Researcher: What is the target, and where does the binder sit?

Modeller: It is a putative beta-lactamase-inhibitor-like, PepSY-like domain-containing protein from Sphingobacterium. The binder, a nanobody, covers strands bearing both charged and hydrophobic side chains, and reaches the N-terminal segment. All structures and binding outcomes here are computed, not measured.

Researcher: Here is the target sequence: MNRKTILSACLLTLSTMGAFAQDIPQSQVPAVVVNSFQQKFPKAKGVDWELKAGLYEAEFETGLFGTDHEVWIQSNGKIVRHKEALAKNDLPKAVMAKMKRDFPGYRIEDVKRISEEQKITYAFEVKSRTEEWKLVVDPNGNVLAKRRD

And the starting nanobody: EVQLVESGGGLVQPGGSLRLSCAASGFTFSYYAMSWVRQAPGKGLEWIGRISAIGEKLYNPSLESLVTISRDNSKNTLYLQMNSLRAEDTATYYCARPKDFFIFDDSDLYFDVWGQGTTVTVSS

Modelled complex:
């Protein structure tokens, strides 16, 4: 246990602010990435691009109400992650049933669906007057992670 | 106390293989995506990849053919397998825990807990 902890904290701060992500204009995104994105999301609006640790991230909206999306795309055009904002009524029935049993009377808020290759998870908050939990669940309602806020 | 402790570094010849370990304690390891990051002498940090809480792997494309990340939640341990090592793979290797442990918001590559690192030297 030693004085190096202060130096490590400084390095951590620098690394998180600038090492792994930067905004880029679409003109700097490879054509194959833009093409794959446009084929998958032809109605995307307000597209912002970032370079994240060698991957291309697009943040955008769809639909009348501006549904938020985030996708990560490899330089070869393969989409490897998709995060999509959802209404709570779009959660699988098994998830809704599990939340009703385990968090009776709680409100479900800020729902997202995360797709990575062939696996889907859901992340959301459940809130009462006195408690707030962040949860990650699978489509069957199994809780994969949770934290009280 | 939240801790990450890397091990398994050392001297290896070009073309060799090495497996690094990261022992986690003080938090619910199975809830977190976990990353490997490296820093070559005199260079900036380079993200290697991460494994999600449910085992999904995502790599820096420039390193994907050289590395494999795995985890054993029963042992609170993260692993990095490296193969066909080259002199340019000489670096200090860190495991890191993301600031937002549930991949719940936009800060997927911001890390709040780091290990001390383990040094890998690839020398002919």
């Amino acid at each position: 246990m030693n004085r190096k902890t202060i130096l490590s904290a400084c390095l951590l701060t620098l690394s998180t602010m600038g090492a792994f992500a930067q905004d880029i204009p679409q003109s700097q995104v490879p054509a194959v990435v833009v093409n794959s994105f446009q084929q998958k999301f032809p109605k995307a609006k307000g597209v912002d691009w970032e370079l994240k640790a060698g991957l291309y991230e697009a943040e955008f909206e769809t639909g009348l109400f501006g549904t938020d999306h985030e996708v990560w795309i490899q330089s070869n055009g393969k989409i490897v992650r998709h995060k999509e904002a959802l209404a709570k009524n779009d959660l699988p029935k098994a998830v809704m049933a599990k939340m009703k049993r385990d968090f009776p009377g709680y409100r479900i808020e800020d729902v997202k669906r995360i797709s990575e290759e062939q696996k889907i998870t859901y992340a959301f908050e459940v809130k009462s007057r006195t408690e707030e939990w962040k949860l990650v669940v699978d489509p069957n309602g199994n809780v994969l992670a949770k934290r009280r806020d | 106390e939240v801790q990450l402790v890397e091990s398994g570094g050392g001297l290896v010849q070009p073309g060799g293989s090495l497996r690094l370990s990261c022992a986690a304690s003080g938090f619910t390891f199975s809830y977190y995506a976990m990353s490997w990051v490296r820093q070559a002498p005199g260079k900036g940090l380079e993200w290697i990849g991460r494994i999600s809480a449910i085992g999904e792997k995502l790599y820096n494309p420039s390193l994907e053919s050289l590395v494999t990340i795995s985890r054993d939640n029963s042992k609170n341990t993260l692993y990095l397998q490296m193969n066909s090592l080259r002199a340019e793979d000489t670096a200090t290797y860190y495991c890191a825990r993301p600031k937002d442990f549930f991949i719940f918001d936009d800060s997927d590559l911001y890390f709040d807990v780091w290990g001390q690192g383990t040094t890998v030297t690839v020398s002919s």

Numbering runs sequentially along each chain, without an antibody scheme. What does S30M+F101M do?

Modeller: In the binder, CDR1's Ser30 grazes target Leu144, and CDR3's Phe101 rests against target Arg147. The step is a large predicted loss, with no reliable pose. A ring may suit arginine's flat face better than methionine does, but neither mutation is isolated.

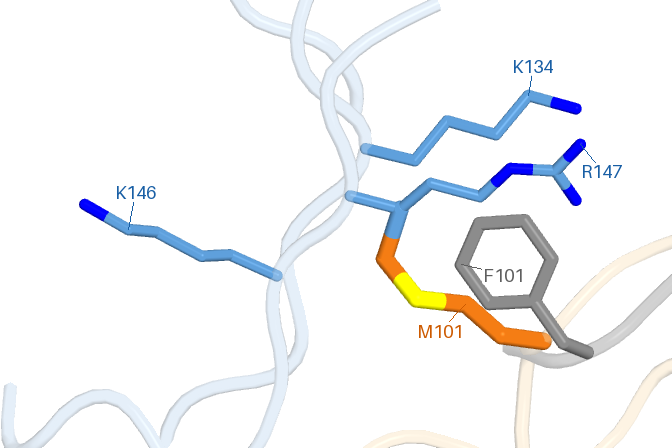
F101M near target Lys134, Lys146 and Arg147, with the old side chain gray, the new orange and target residues blue. Throughout, dashed lines are the polar contacts of just the one model drawn; the text follows the consensus of the predictions, so the two can differ.

Researcher: What about L109Y+Y110T in CDR3?

Modeller: Leu109 contacts target Phe20 and Lys52, and Tyr110 meets target Thr16. The pair comes out behind the start in the prediction. Its placement is too uncertain for contacts to explain why.

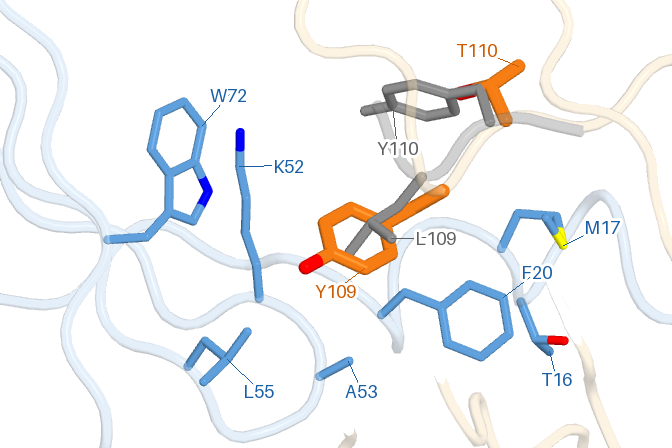
L109Y+Y110T near target Thr16, Phe20 and Lys52.

Researcher: And L58N in CDR2?

Modeller: Leu58 lies against target Leu55, Trp72 and Val80. This is a predicted loss, so the start remains the incumbent, our running best. No dependable pose emerges, but a polar amide probably suits that hydrophobic patch poorly.

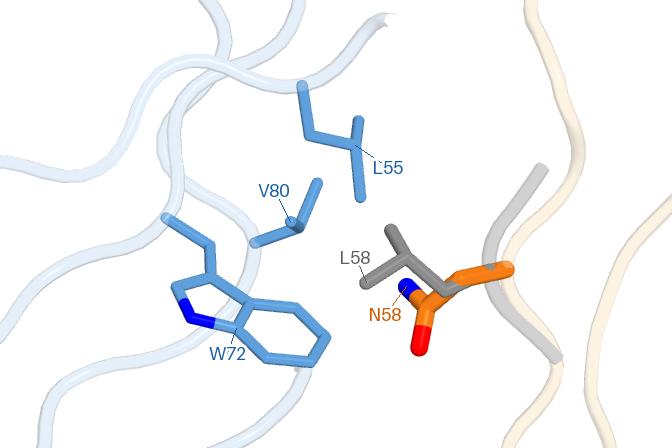
L58N beside target Leu55, Trp72 and Val80.

Researcher: How does I103G fare?

Modeller: Ile103, in CDR3, only brushes target Arg81, Lys83 and Ile114. Glycine comes out ahead in the prediction and is carried forward. The pose shifts, and the backbone at 103 hydrogen-bonds to target Lys83. Binder Phe101 picks up target Lys146 and binder Phe104 reaches target Leu135, though some other contacts lapse. Shedding a little-used side chain may let the loop settle closer.

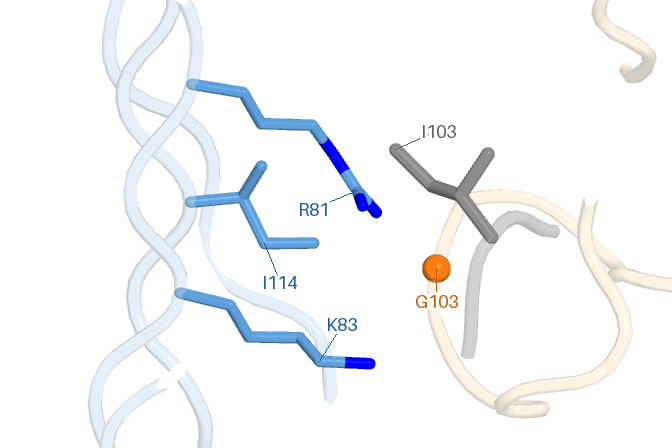
I103G near target Arg81, Lys83 and Ile114.

Researcher: What happens with Y31K?

Modeller: Tyr31, in CDR1, lies along target Leu144, Ala145 and Lys146. Lysine brings a large predicted loss against the new incumbent. No pose is trustworthy, but it plausibly hurts to replace a flat ring with a flexible positive chain beside a target lysine.

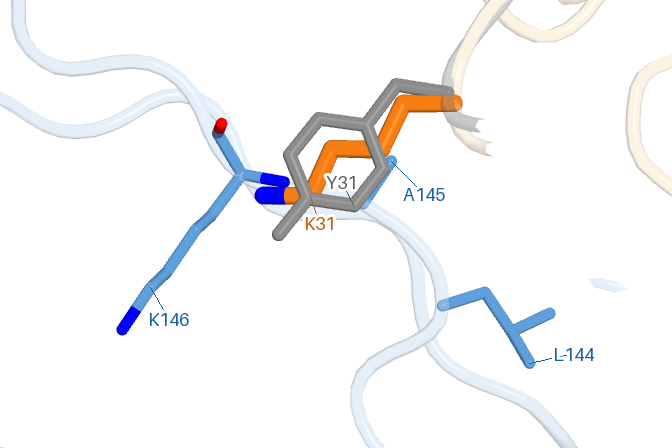
Y31K, laid onto the earlier design's pose, beside target Leu144, Ala145 and Lys146.

Researcher: And E56F+D108F?

Modeller: CDR2's Glu56 touches target Glu116 and Glu117 and forms a salt bridge with target Lys119. CDR3's Asp108 touches target Trp72 and pairs with target Arg81. The result is a predicted gain, and both mutations stay. Phe56 now meets target Val80, Glu116 and Glu117, while Phe108 lies against target Lys52 and Trp72. Extra nonpolar packing, and removing an acid from among acids, may outweigh the lost salt bridges, though the credit cannot be divided.

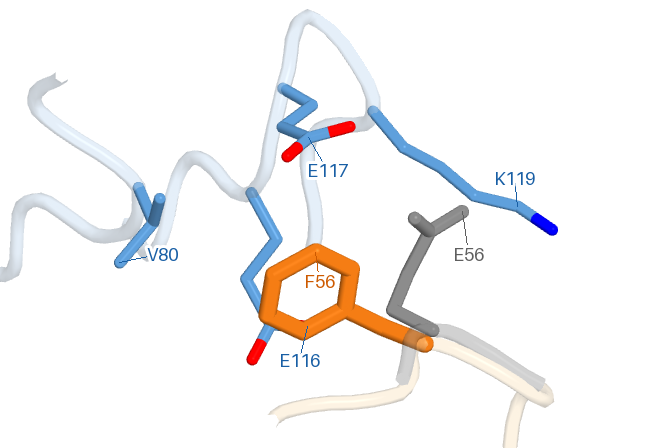
E56F among target Val80, Glu116, Glu117 and Lys119.

Researcher: What does G103W do?

Modeller: Gly103 holds target Lys83 through a backbone hydrogen bond. Tryptophan falls behind in the prediction. It keeps that bond and adds packing against target Lys83, Ile114 and Val136, so more contact is not automatically better. Bulk may strain the loop, and binder Asp106 now sits near the like-charged target Glu57.

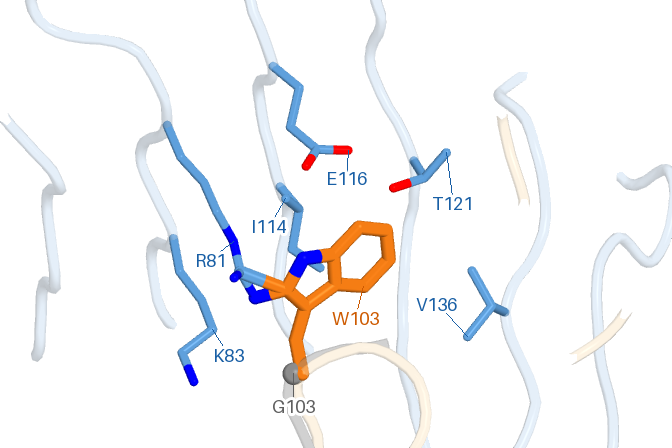
G103W near target Lys83, Ile114 and Val136.

Researcher: How about Y31T+F108G?

Modeller: Tyr31 covers target Leu144 through Lys146, and Phe108 contacts target Lys52 and Trp72. The predicted loss is large. In a shifted pose, Thr31 meets target Arg147 instead, and Gly108 scarcely reaches target Lys52. Removing both rings probably strips packing from separate parts of the site.

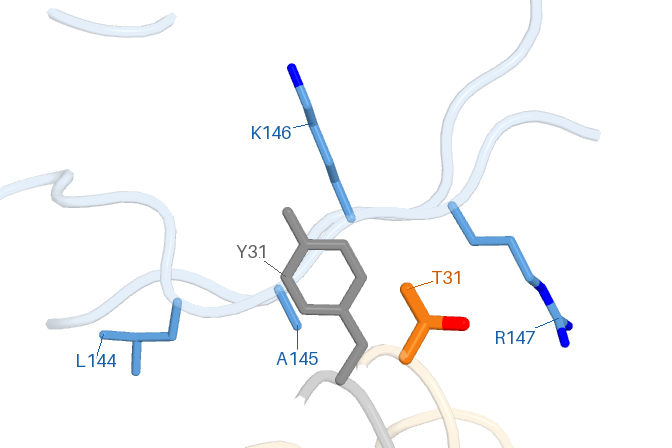
Y31T beside target Leu144, Ala145, Lys146 and Arg147.

Researcher: And Y31V alone?

Modeller: Tyr31 starts on that same target stretch, Leu144 through Lys146. Valine comes out far behind in the prediction. It merely skims target Lys146 and Arg147, the pose moves, and binder Phe56 leaves target Val80 and Glu117. Hydrophobicity seems insufficient here without a ring's shape and reach.

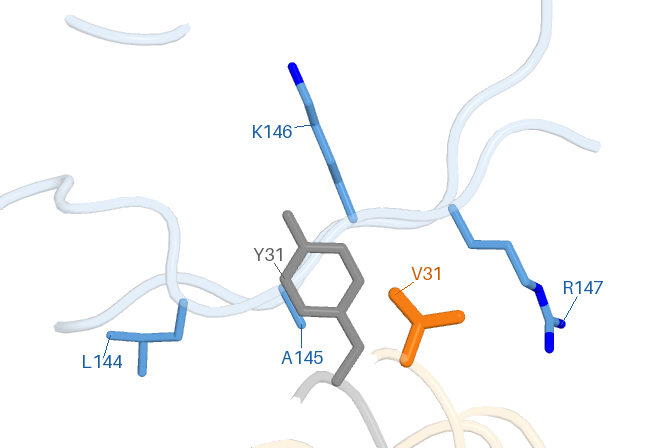
Y31V beside target Leu144, Ala145, Lys146 and Arg147.

Researcher: What about D106R+L109H in CDR3?

Modeller: Asp106 forms a salt bridge with target Lys83 and a backbone hydrogen bond with target Lys52, close to target Glu59 and Glu70. Leu109 touches target Phe20, Lys52 and Ala53. This step gives a large predicted loss. The binder shifts, Arg106 pairs with target Glu59, and His109 only grazes target Arg3. The new salt bridge apparently cannot replace what both positions give up.

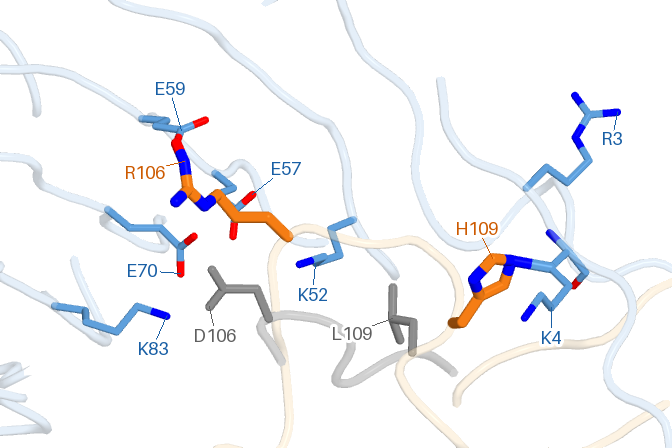
D106R+L109H with target Arg3, Lys52, Glu59, Glu70 and Lys83.

Researcher: And Y32F+R50N?

Modeller: CDR1's Tyr32 hardly contacts target Arg147. CDR2's Arg50 leans on target Trp72 and pairs with target Glu116, despite target Arg81 nearby. The variant comes out behind in the prediction. Neither new residue keeps a consistent target contact. Losing arginine's packing and salt bridge is the likelier cause, although it is not isolated.

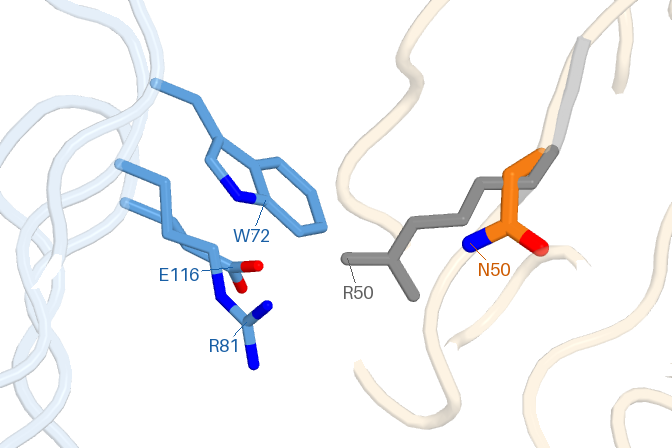
R50N near target Trp72, Arg81 and Glu116.

Researcher: How does L58N+F108Y compare?

Modeller: Leu58 touches target Leu55 and Trp72, and Phe108 touches target Lys52 and Trp72. Together the mutations are a predicted loss. Tyr108 keeps the same partners, while Asn58 retains only target Leu55. Since L58N also loses alone, reduced hydrophobic packing there is a reasonable explanation.

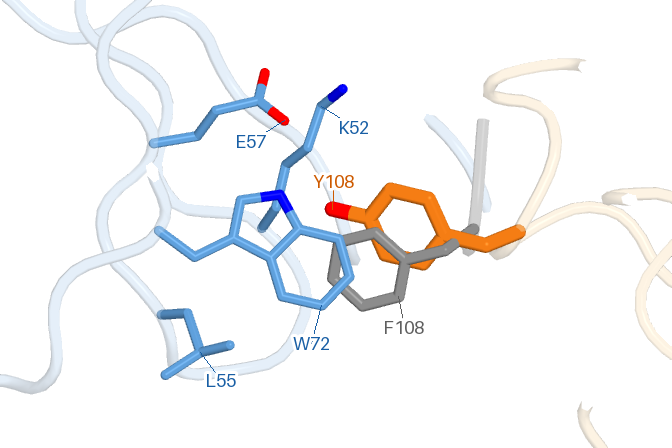
F108Y near target Lys52, Leu55, Glu57 and Trp72.

Researcher: What does A53I+F102A do?

Modeller: CDR2's Ala53 has no lasting target contact, and CDR3's Phe102 sits against target Val136 and Ala145. This pair comes out ahead in the prediction and joins the incumbent. Ile53 reaches target Val136 and Leu144, while Ala102 still touches target Val136. Binder Ser52 gains a hydrogen bond to target Glu116, which binder Ile54 now also contacts. Moving bulk from one loop to the other may fit this hydrophobic patch better, but the separate effects are unknown.

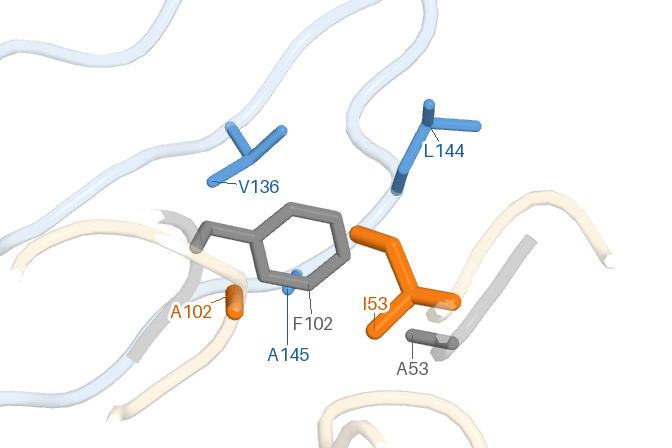
A53I+F102A beside target Val136, Leu144 and Ala145.

Researcher: And D112F?

Modeller: Asp112, in CDR3, makes no regular contact with the target. The prediction is essentially unchanged, so the incumbent stays. Phe112 just brushes target Leu12, probably too lightly to matter.

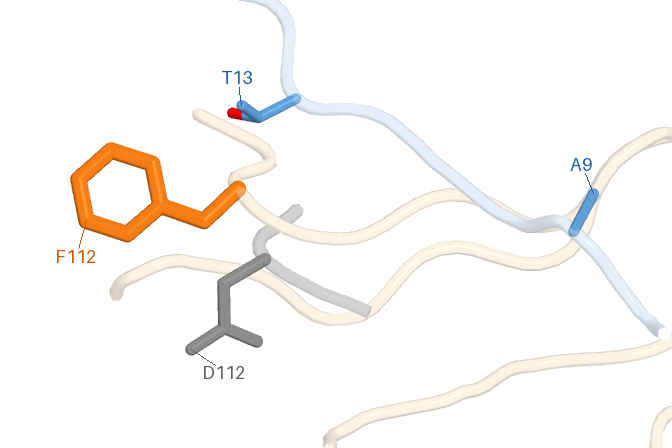
D112F near target Ala9 and Thr13.

Researcher: What about L109I?

Modeller: In the incumbent, Leu109 rests on target Ala53. Isoleucine comes out about level in the prediction and is not kept. It contacts target Phe20, Ala21 and Lys52, but binder Ile54 loses target Glu116 and binder Trp114 loses target Leu12. These changes may cancel.

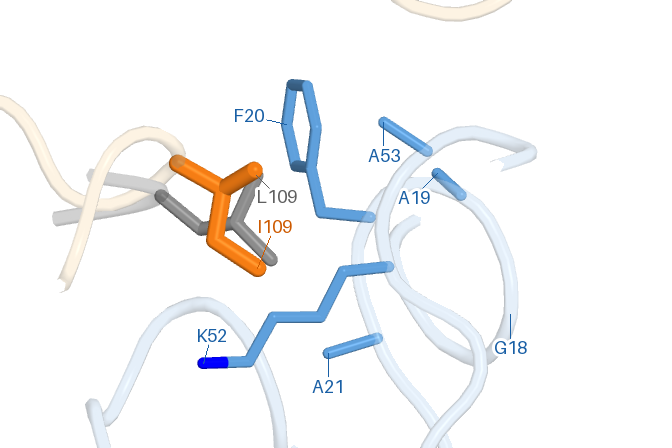
L109I near target Phe20, Ala21, Lys52 and Ala53.

Researcher: How does Y31L+I53L fare?

Modeller: Tyr31 spans target Leu144 through Lys146, and Ile53 contacts target Val136 and Leu144. A large predicted loss follows. Both leucines settle on target Ala145 in a shifted pose, and binder Ser52 and Ile54 lose target Glu116. The missing ring at 31 fits the earlier pattern, though altered branching at 53 may contribute.

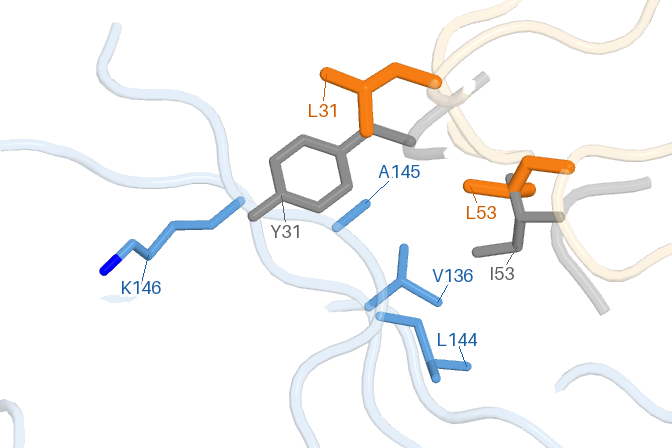
Y31L+I53L beside target Val136, Leu144, Ala145 and Lys146.

Researcher: And Y31H+F56Y?

Modeller: Tyr31 again lines target Leu144 through Lys146, and Phe56 meets target Val80, Glu116 and Glu117. The prediction is roughly a tie, leaving the incumbent in place. His31 contacts target Ala145 and Lys146, hydrogen-bonding to the latter's backbone. Tyr56 keeps the glutamate contacts and hydrogen-bonds to the backbone of target Val80, while binder Ser52 and Ile54 lose target Glu116. Histidine's ring may stand in for tyrosine's, although Tyr56 could be masking a cost.

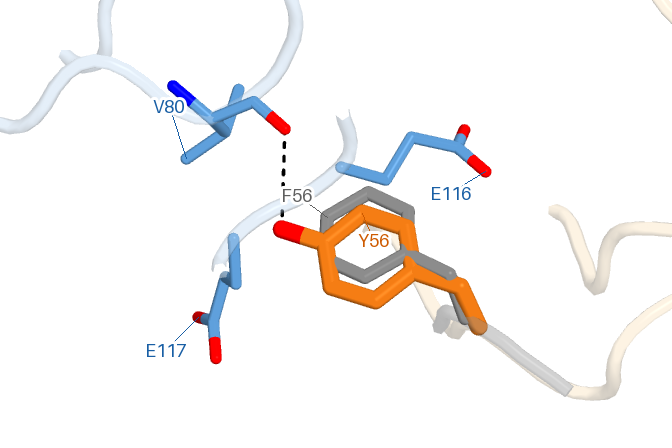
F56Y near target Val80, Glu116 and Glu117.

Researcher: Which design is best overall?

Modeller: The one carrying A53I+E56F+F102A+I103G+D108F. It comes out far ahead of the start in the prediction, with a confidently modelled interface.

Its sequence is: EVQLVESGGGLVQPGGSLRLSCAASGFTFSYYAMSWVRQAPGKGLEWIGRISIIGFKLYNPSLESLVTISRDNSKNTLYLQMNSLRAEDTATYYCARPKDFAGFDDSFLYFDVWGQGTTVTVSS

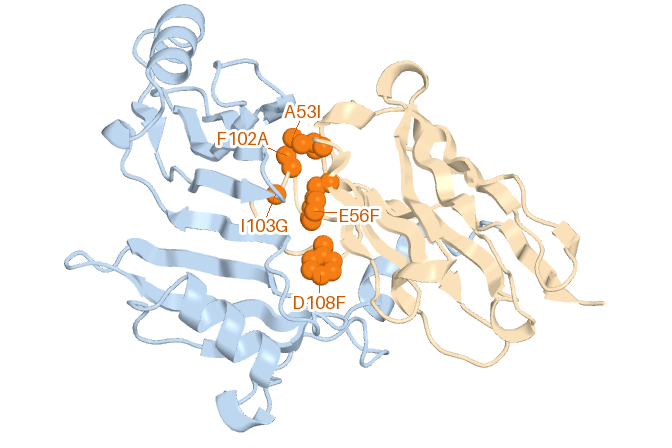
The whole final complex, target pale blue and binder pale orange, with side chains that differ from the start as orange spheres.

Researcher: So what does this target want from a binder?

Modeller: The predictions favor a flat ring at binder position 31, along target Leu144 through Lys146. They favor hydrophobic cover around target Leu55, Trp72 and Val80, supplied by binder Leu58 and aromatics at 56 and 108. Near target Val136, they favor binder isoleucine at 53 combined with alanine at 102, and glycine at 103, whose backbone bonds to target Lys83.

The best model also keeps binder Phe101 and Phe104 against the strands, binder Arg50 paired with target Glu116, and binder Asp106 paired with target Arg81 and Lys83, although no step isolates their contributions.

The predictions disfavor the ringless replacements at binder position 31, asparagine at 58 and bulk at 103. Overall, they favor side chains whose shape fits the local surface over simply adding contacts or salt bridges.